Nanobody design against the polyketide-8 synthase acyl carrier protein

The target was the bacterial polyketide-8 synthase acyl carrier protein.

Target sequence: MKLNELIIETFVLSSDISVKDEQGPGDLPGWDSLGHLTLMNAIERVYSVSVDMEEMIAIETVLDIRALLTEKGISDF

Starting nanobody, numbered sequentially along the chain: DVQLQASGGGSVQAGGSLRLSCVASQNISSRFVLGWYRQVPGSQRERVALILQETTAYAGSVEGRFTISRDNAKNSIYLQMNNLKPEDSAVYYCRAARGRIYWGQGTQVTVSS

Computed backbone of the complex, before any changes:
Amino acid sequence: MKLNELIIETFVLSSDISVKDEQGPGDLPGWDSLGHLTLMNAIERVYSVSVDMEEMIAIETVLDIRALLTEKGISDF
Amino acid sequence: DVQLQASGGGSVQAGGSLRLSCVASQNISSRFVLGWYRQVPGSQRERVALILQETTAYAGSVEGRFTISRDNAKNSIYLQMNNLKPEDSAVYYCRAARGRIYWGQGTQVTVSS
């Protein structure tokens, strides 16, 4: 599953929404503190990775998520 | 730990340019998400520009005017700020992230009309 699709599904966004790499909590409907945790849990399940608390706090943008997935050995997201 | 030192701030009239620099204490590899954030007193720190390898991302308010770049040989990241506006006045912070966030000390940018 592509990361942008996962974000759209997680926050129940319109398919017209263009997710941009600089966006983070507060920039998309539903991406509040609870939404952030929900997204992190979804990432762990979809990509079969573990995201610890320090890593979750360090994620402030979509670009941070791409870097995390690359660091975790995921090549298709 | 990565230590970051930002510099290059100053006062400039609207329409002017500034170039911010940030030097890291150790190798900031292509695995780091590097960036510039800014903060006006009483507001939250906001994202300005980010770079991961060759991918860049900008806040809409600065796109087309600001350019982030890096020089891995000098362990440095830069923010070229052109066509500055009074609303760009803030303390600018450099950021490096890889599993955790490292912040530089701020450098003040003041744009007068």

All structures and effects on binding described here were computed, and none was measured in an experiment.

Trial 1. The change A57T replaced a CDR2 alanine that rested against target residues D21 and E22. The modelled interaction became much weaker. The nanobody could no longer be placed reliably on the target, so the new contacts were unknown. A branched threonine may have needed more room than this target loop allowed.

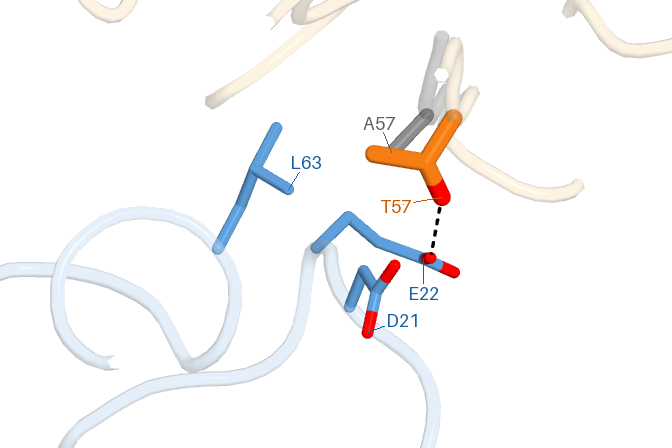
A57T beside target D21, E22 and L63, with the old side chain in gray, the new one in orange and target residues in blue. These views use one predicted model apiece and draw its polar contacts as dashes; the text counts only contacts that most of the models share.

Trial 2. In CDR3, I101 lay against the target's A58 and E60, and I101L moved its branch point one carbon outward. The calculation disfavored this. Leucine kept the contact with A58 but lost E60, suggesting that side-chain shape mattered here.

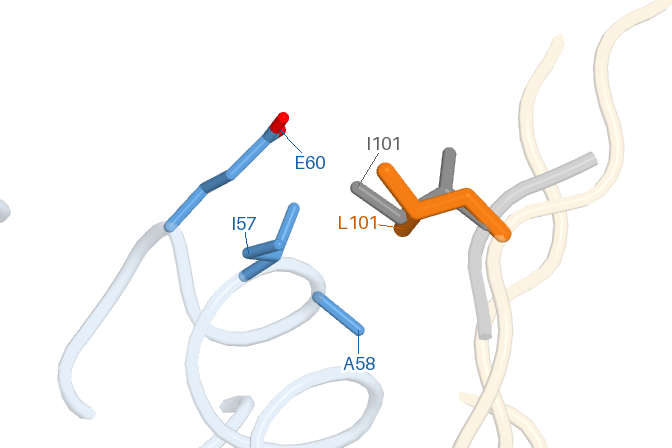
I101L with target I57, A58 and E60.

Trial 3. Y58I removed a CDR2 aromatic ring at a position that only grazed target E22. The modelled interaction stayed about the same. Isoleucine also grazed E22, while the nanobody's L50 lost its contact with that residue. The ring apparently contributed little, and the starting design remained the baseline.

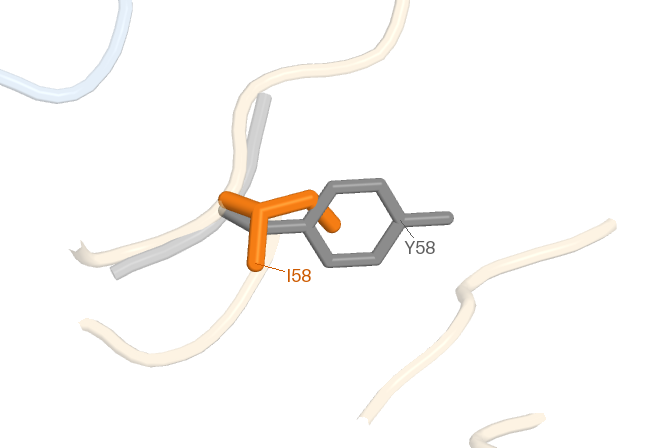
Y58I, with no target residue near enough to draw.

Trial 4. L52F put an aromatic ring in place of a CDR2 leucine that touched L63 and A67 on a target helix. The modelled interaction grew stronger, and L52F entered the baseline. Phenylalanine held both contacts and reached target T70, while the nanobody's T55 gained a contact with L63. The broad ring probably covered more of this largely nonpolar helix face.

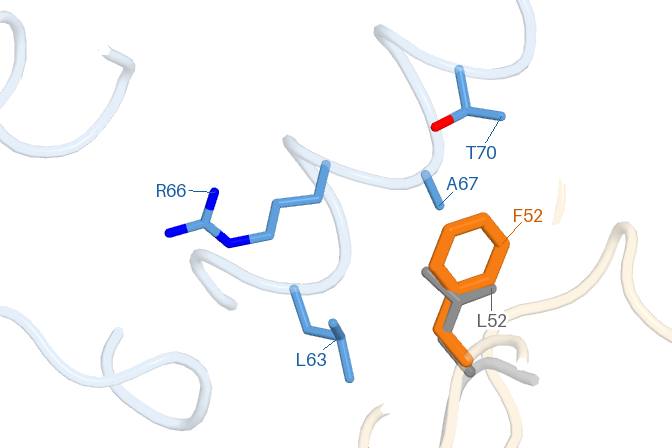
L52F with target L63, R66, A67 and T70.

Trial 5. R31Y replaced a CDR1 arginine that had formed a salt bridge with target E71 at the start but only brushed it in the current baseline. The calculation favored the change, which was carried forward. Tyrosine lay against target T70 and E71, and the nanobody's R98 gained close contact with E71. A ring resting on the helix was probably worth more than a loosely engaged charge.

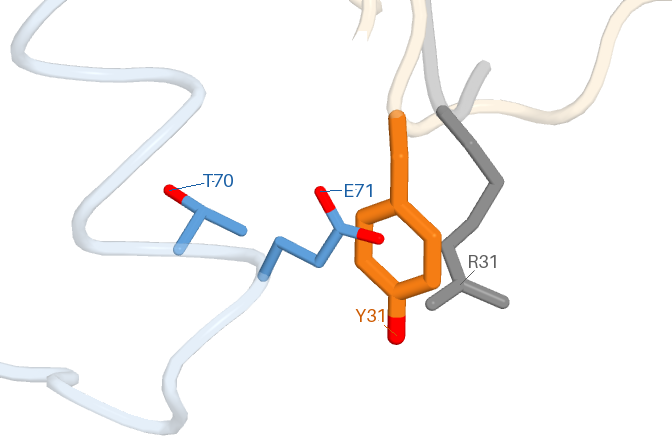
R31Y with target T70 and E71.

Trial 6. I101V shortened the CDR3 isoleucine that touched target A58 and E60. A weaker modelled interaction followed. Valine retained only A58, as leucine had in trial 2, and was probably too short to reach both partners.

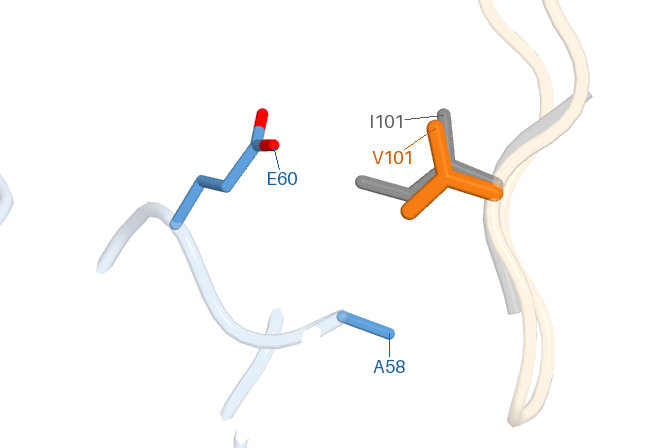
I101V with target A58 and E60.

Trial 7. Y58M placed a flexible methionine at the CDR2 position where tyrosine skimmed target E22. The calculation had no clear preference, so tyrosine stayed. Methionine made the same marginal contact, and the nanobody's L50 again lost E22. As with isoleucine, an uncharged replacement seemed to matter little this far from the target.

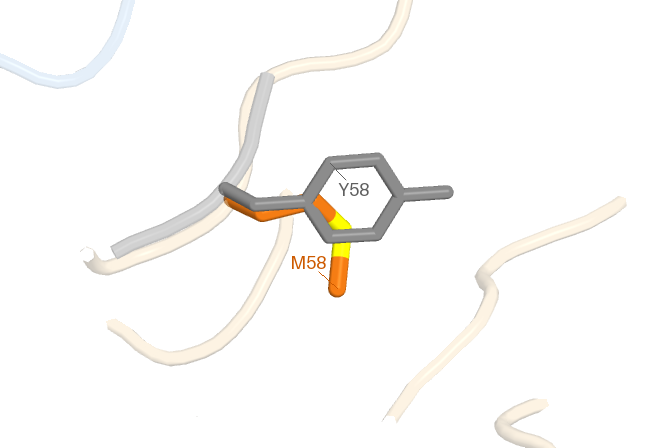
Y58M, with no target residue within drawing range.

Trial 8. L50D introduced a negative charge in CDR2, where leucine sat against target E22, T61 and L63. This was strongly disfavored by the calculation, and no dependable bound arrangement emerged. Aspartate likely gave up nonpolar contact while bringing its charge close to an already acidic surface.

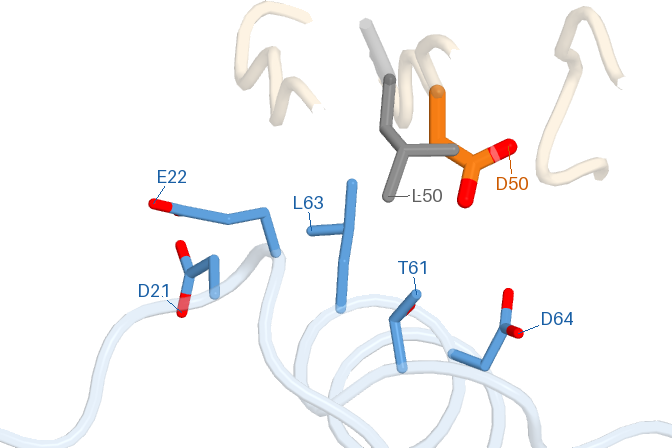
L50D with target D21, E22, T61, L63 and D64.

Trial 9. Y31K exchanged the CDR1 tyrosine on target T70 and E71 for a positively charged lysine. The modelled interaction weakened. Lysine made only glancing contact with E71, and the nanobody's R98 lost its close contact there. Together with the earlier arginine, this suggested that the position benefited more from a ring than from a charge complementary to E71.

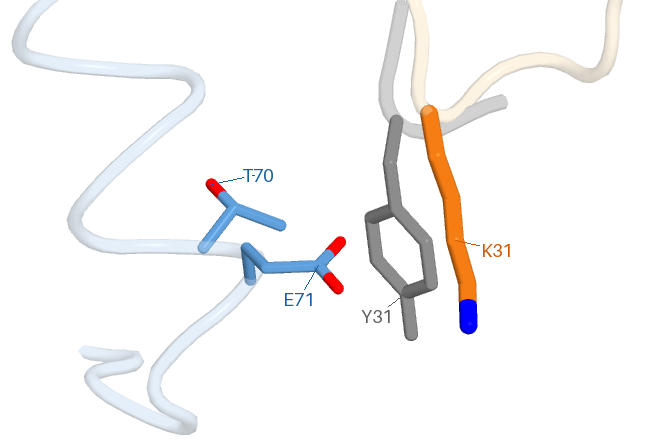
Y31K with target T70 and E71.

Trial 10. A59I enlarged a CDR2 alanine that had no consistent contact with the target. The modelled interaction got stronger, and A59I joined L52F and R31Y in the baseline. Isoleucine just reached target E22, too faint a contact to explain the gain.

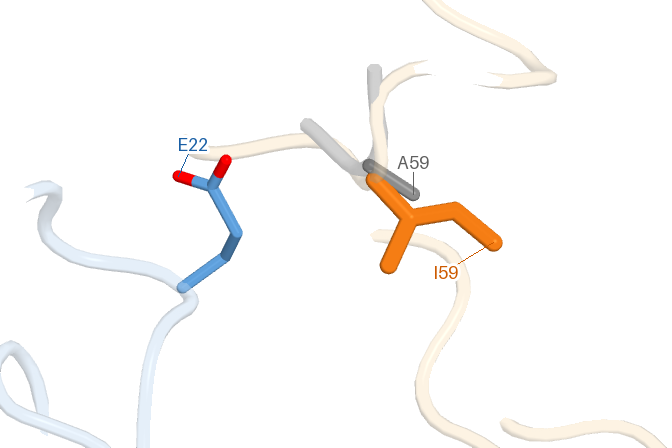
A59I with target E22.

Trial 11. R100E reversed the charge of a CDR3 arginine that lay along target E54 and formed a salt bridge with it. The change was disfavored by the calculation. Glutamate still touched E54, but two negative charges now sat close together, so repulsion had probably replaced attraction.

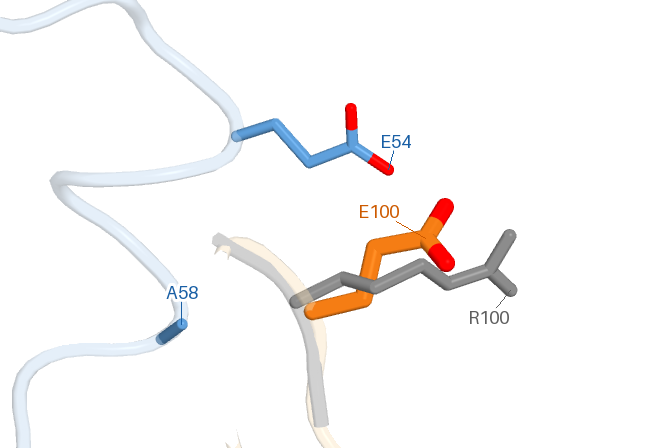
R100E with target E54 and A58.

Trial 12. L50T substituted a smaller, polar residue for the CDR2 leucine, which in this baseline contacted target E22 and T61. The modelled interaction weakened sharply, and the position of the nanobody became uncertain. Since neutral threonine fared poorly too, charge alone was unlikely to explain trial 8. Both changes pointed to a need for leucine's nonpolar bulk.

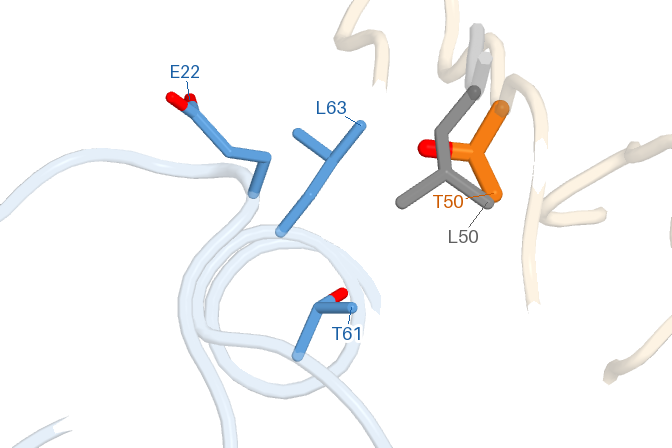
L50T with target E22, T61 and L63.

Trial 13. I101L was tried on the updated baseline, where the CDR3 isoleucine still touched target A58 and E60. The modelled interaction was essentially unchanged, and isoleucine was retained. This time leucine kept both contacts. The nanobody's Y37 also came to rest against E60, while its R95 lost a hydrogen bond to the A58 backbone. Read alongside trials 2 and 6, this suggested that keeping contact with E60 mattered, and that leucine's ability to do so depended on the surrounding design.

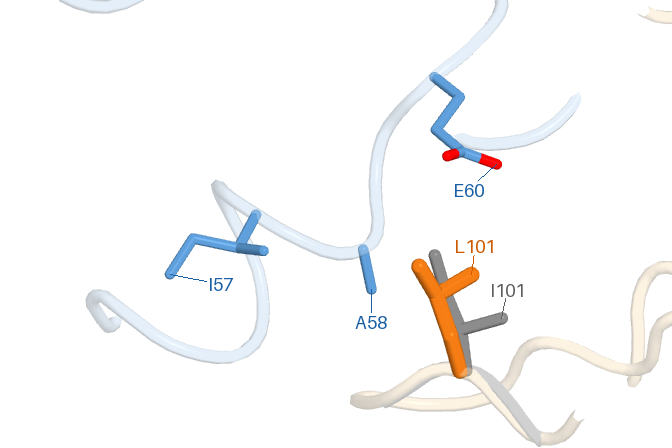
I101L in the updated baseline, with target I57, A58 and E60.

Trial 14. A57H set an imidazole ring where the CDR2 alanine met target D21 and E22. The calculation disfavored it by a wide margin. Histidine touched D21 and hydrogen-bonded to it, but lost E22. Elsewhere in the nanobody, R47 lost its hydrogen bond to the target's E60 backbone, T55 left target L63, and L50 regained contact with L63. As with threonine, extra bulk probably disturbed a close fit, at a cost that one new hydrogen bond could not repay.

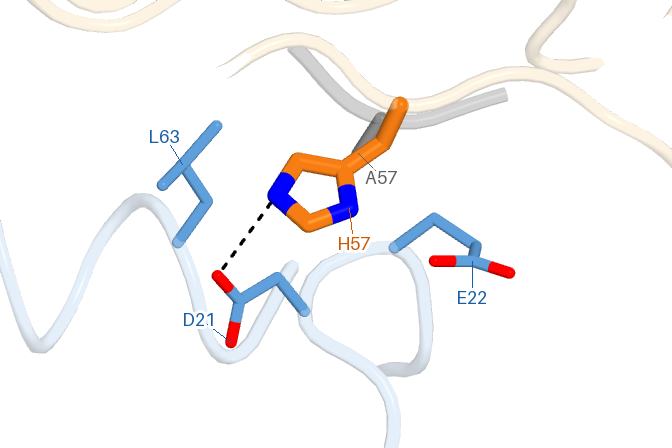
A57H with target D21, E22 and L63.

Trial 15. R100N put a short, neutral amide in place of the CDR3 arginine paired with target E54. The modelled interaction became far weaker. Asparagine lost E54 altogether and only grazed target A58. Glutamate had lost the salt bridge but at least kept the contact, so both length and positive charge seemed to count here.

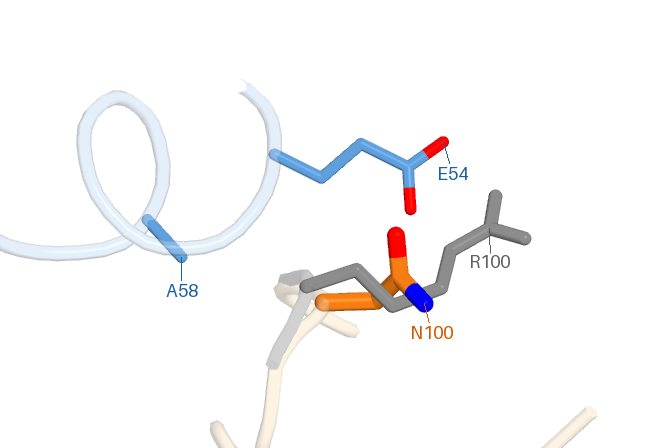
R100N with target E54 and A58.

Trial 16. F52M swapped the CDR2 ring on target L63, A67 and T70 for a flexible chain. The calculation heavily disfavored it. Methionine kept L63 and A67 but touched target R66 instead of T70. The nanobody's L50 regained L63, while its R100 lost close contact with target E54. Neither leucine nor methionine had reached T70, which suggested that phenylalanine's breadth and rigidity mattered beyond its hydrophobicity.

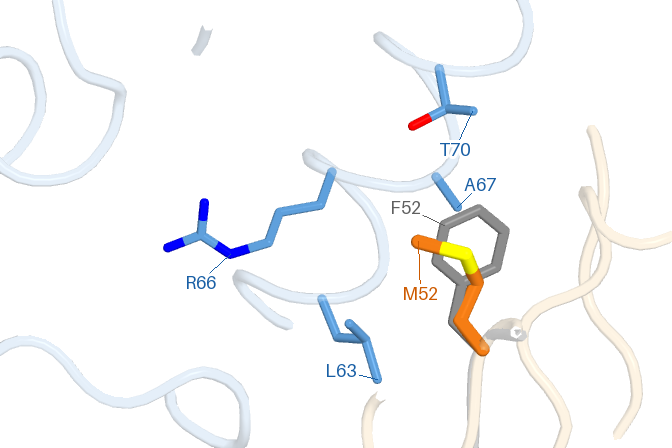
F52M with target L63, R66, A67 and T70.

Trial 17. Y58R added a positive charge in CDR2, where tyrosine made only a passing contact with target E22. The modelled interaction got much weaker. Arginine likewise only brushed E22 and formed no salt bridge, while the nanobody's L50 regained target L63. These contacts did not explain the loss, which contrasted with the tolerance for isoleucine and methionine in earlier baselines.

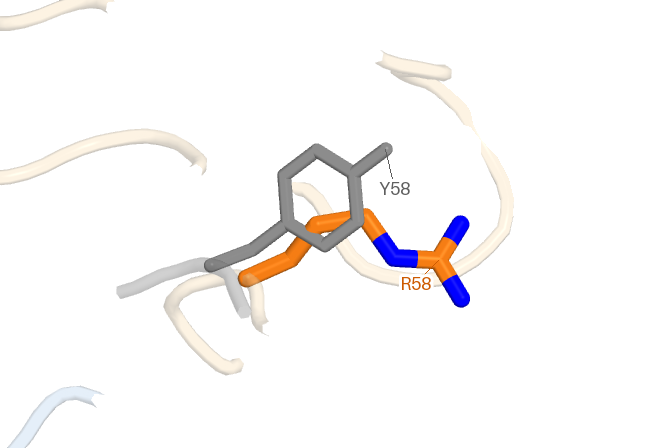
Y58R, with no target residue close enough to show.

The best design overall was R31Y/L52F/A59I. Its modelled interaction was much stronger than that of the starting nanobody, and its interface was predicted with confidence.

Final sequence: DVQLQASGGGSVQAGGSLRLSCVASQNISSYFVLGWYRQVPGSQRERVALIFQETTAYIGSVEGRFTISRDNAKNSIYLQMNNLKPEDSAVYYCRAARGRIYWGQGTQVTVSS

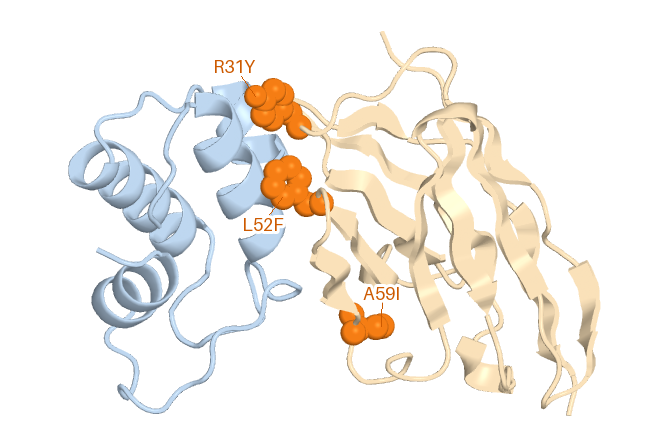
The final complex, with the target in pale blue, the nanobody in pale orange and the side chains that differ from the start as orange spheres.

The predictions favored a binder that covered the target's helix face from L63 to E71 with aromatic rings: phenylalanine at nanobody position 52 over L63, A67 and T70, and tyrosine at 31 over T70 and E71. Beside the target's loops, they favored nonpolar leucine at 50, against E22 and T61, and a small alanine at 57, against D21 and E22. Isoleucine at 101 most consistently spanned target A58 and E60, and isoleucine at 59 was preferred to alanine for reasons that remained unclear.

The target's acidic residues were met by arginines that could reach them. The calculation favored keeping the nanobody's R100 opposite E54. In the final model, R47 also paired with target D27, R95 with E60 and D64, and R98 with E71, while Y37 hydrogen-bonded to E60 and V33 and T55 touched L63, although none of these six nanobody positions was varied.

The predictions argued against small polar or acidic residues at nanobody position 50, added bulk at 57, loss of the ring at 52, valine at 101, and acidic or short neutral residues at 100. They also gave no support to adding positive charge merely because the target was acidic: lysine at 31 and arginine at 58 each formed no salt bridge, and each weakened the modelled interaction.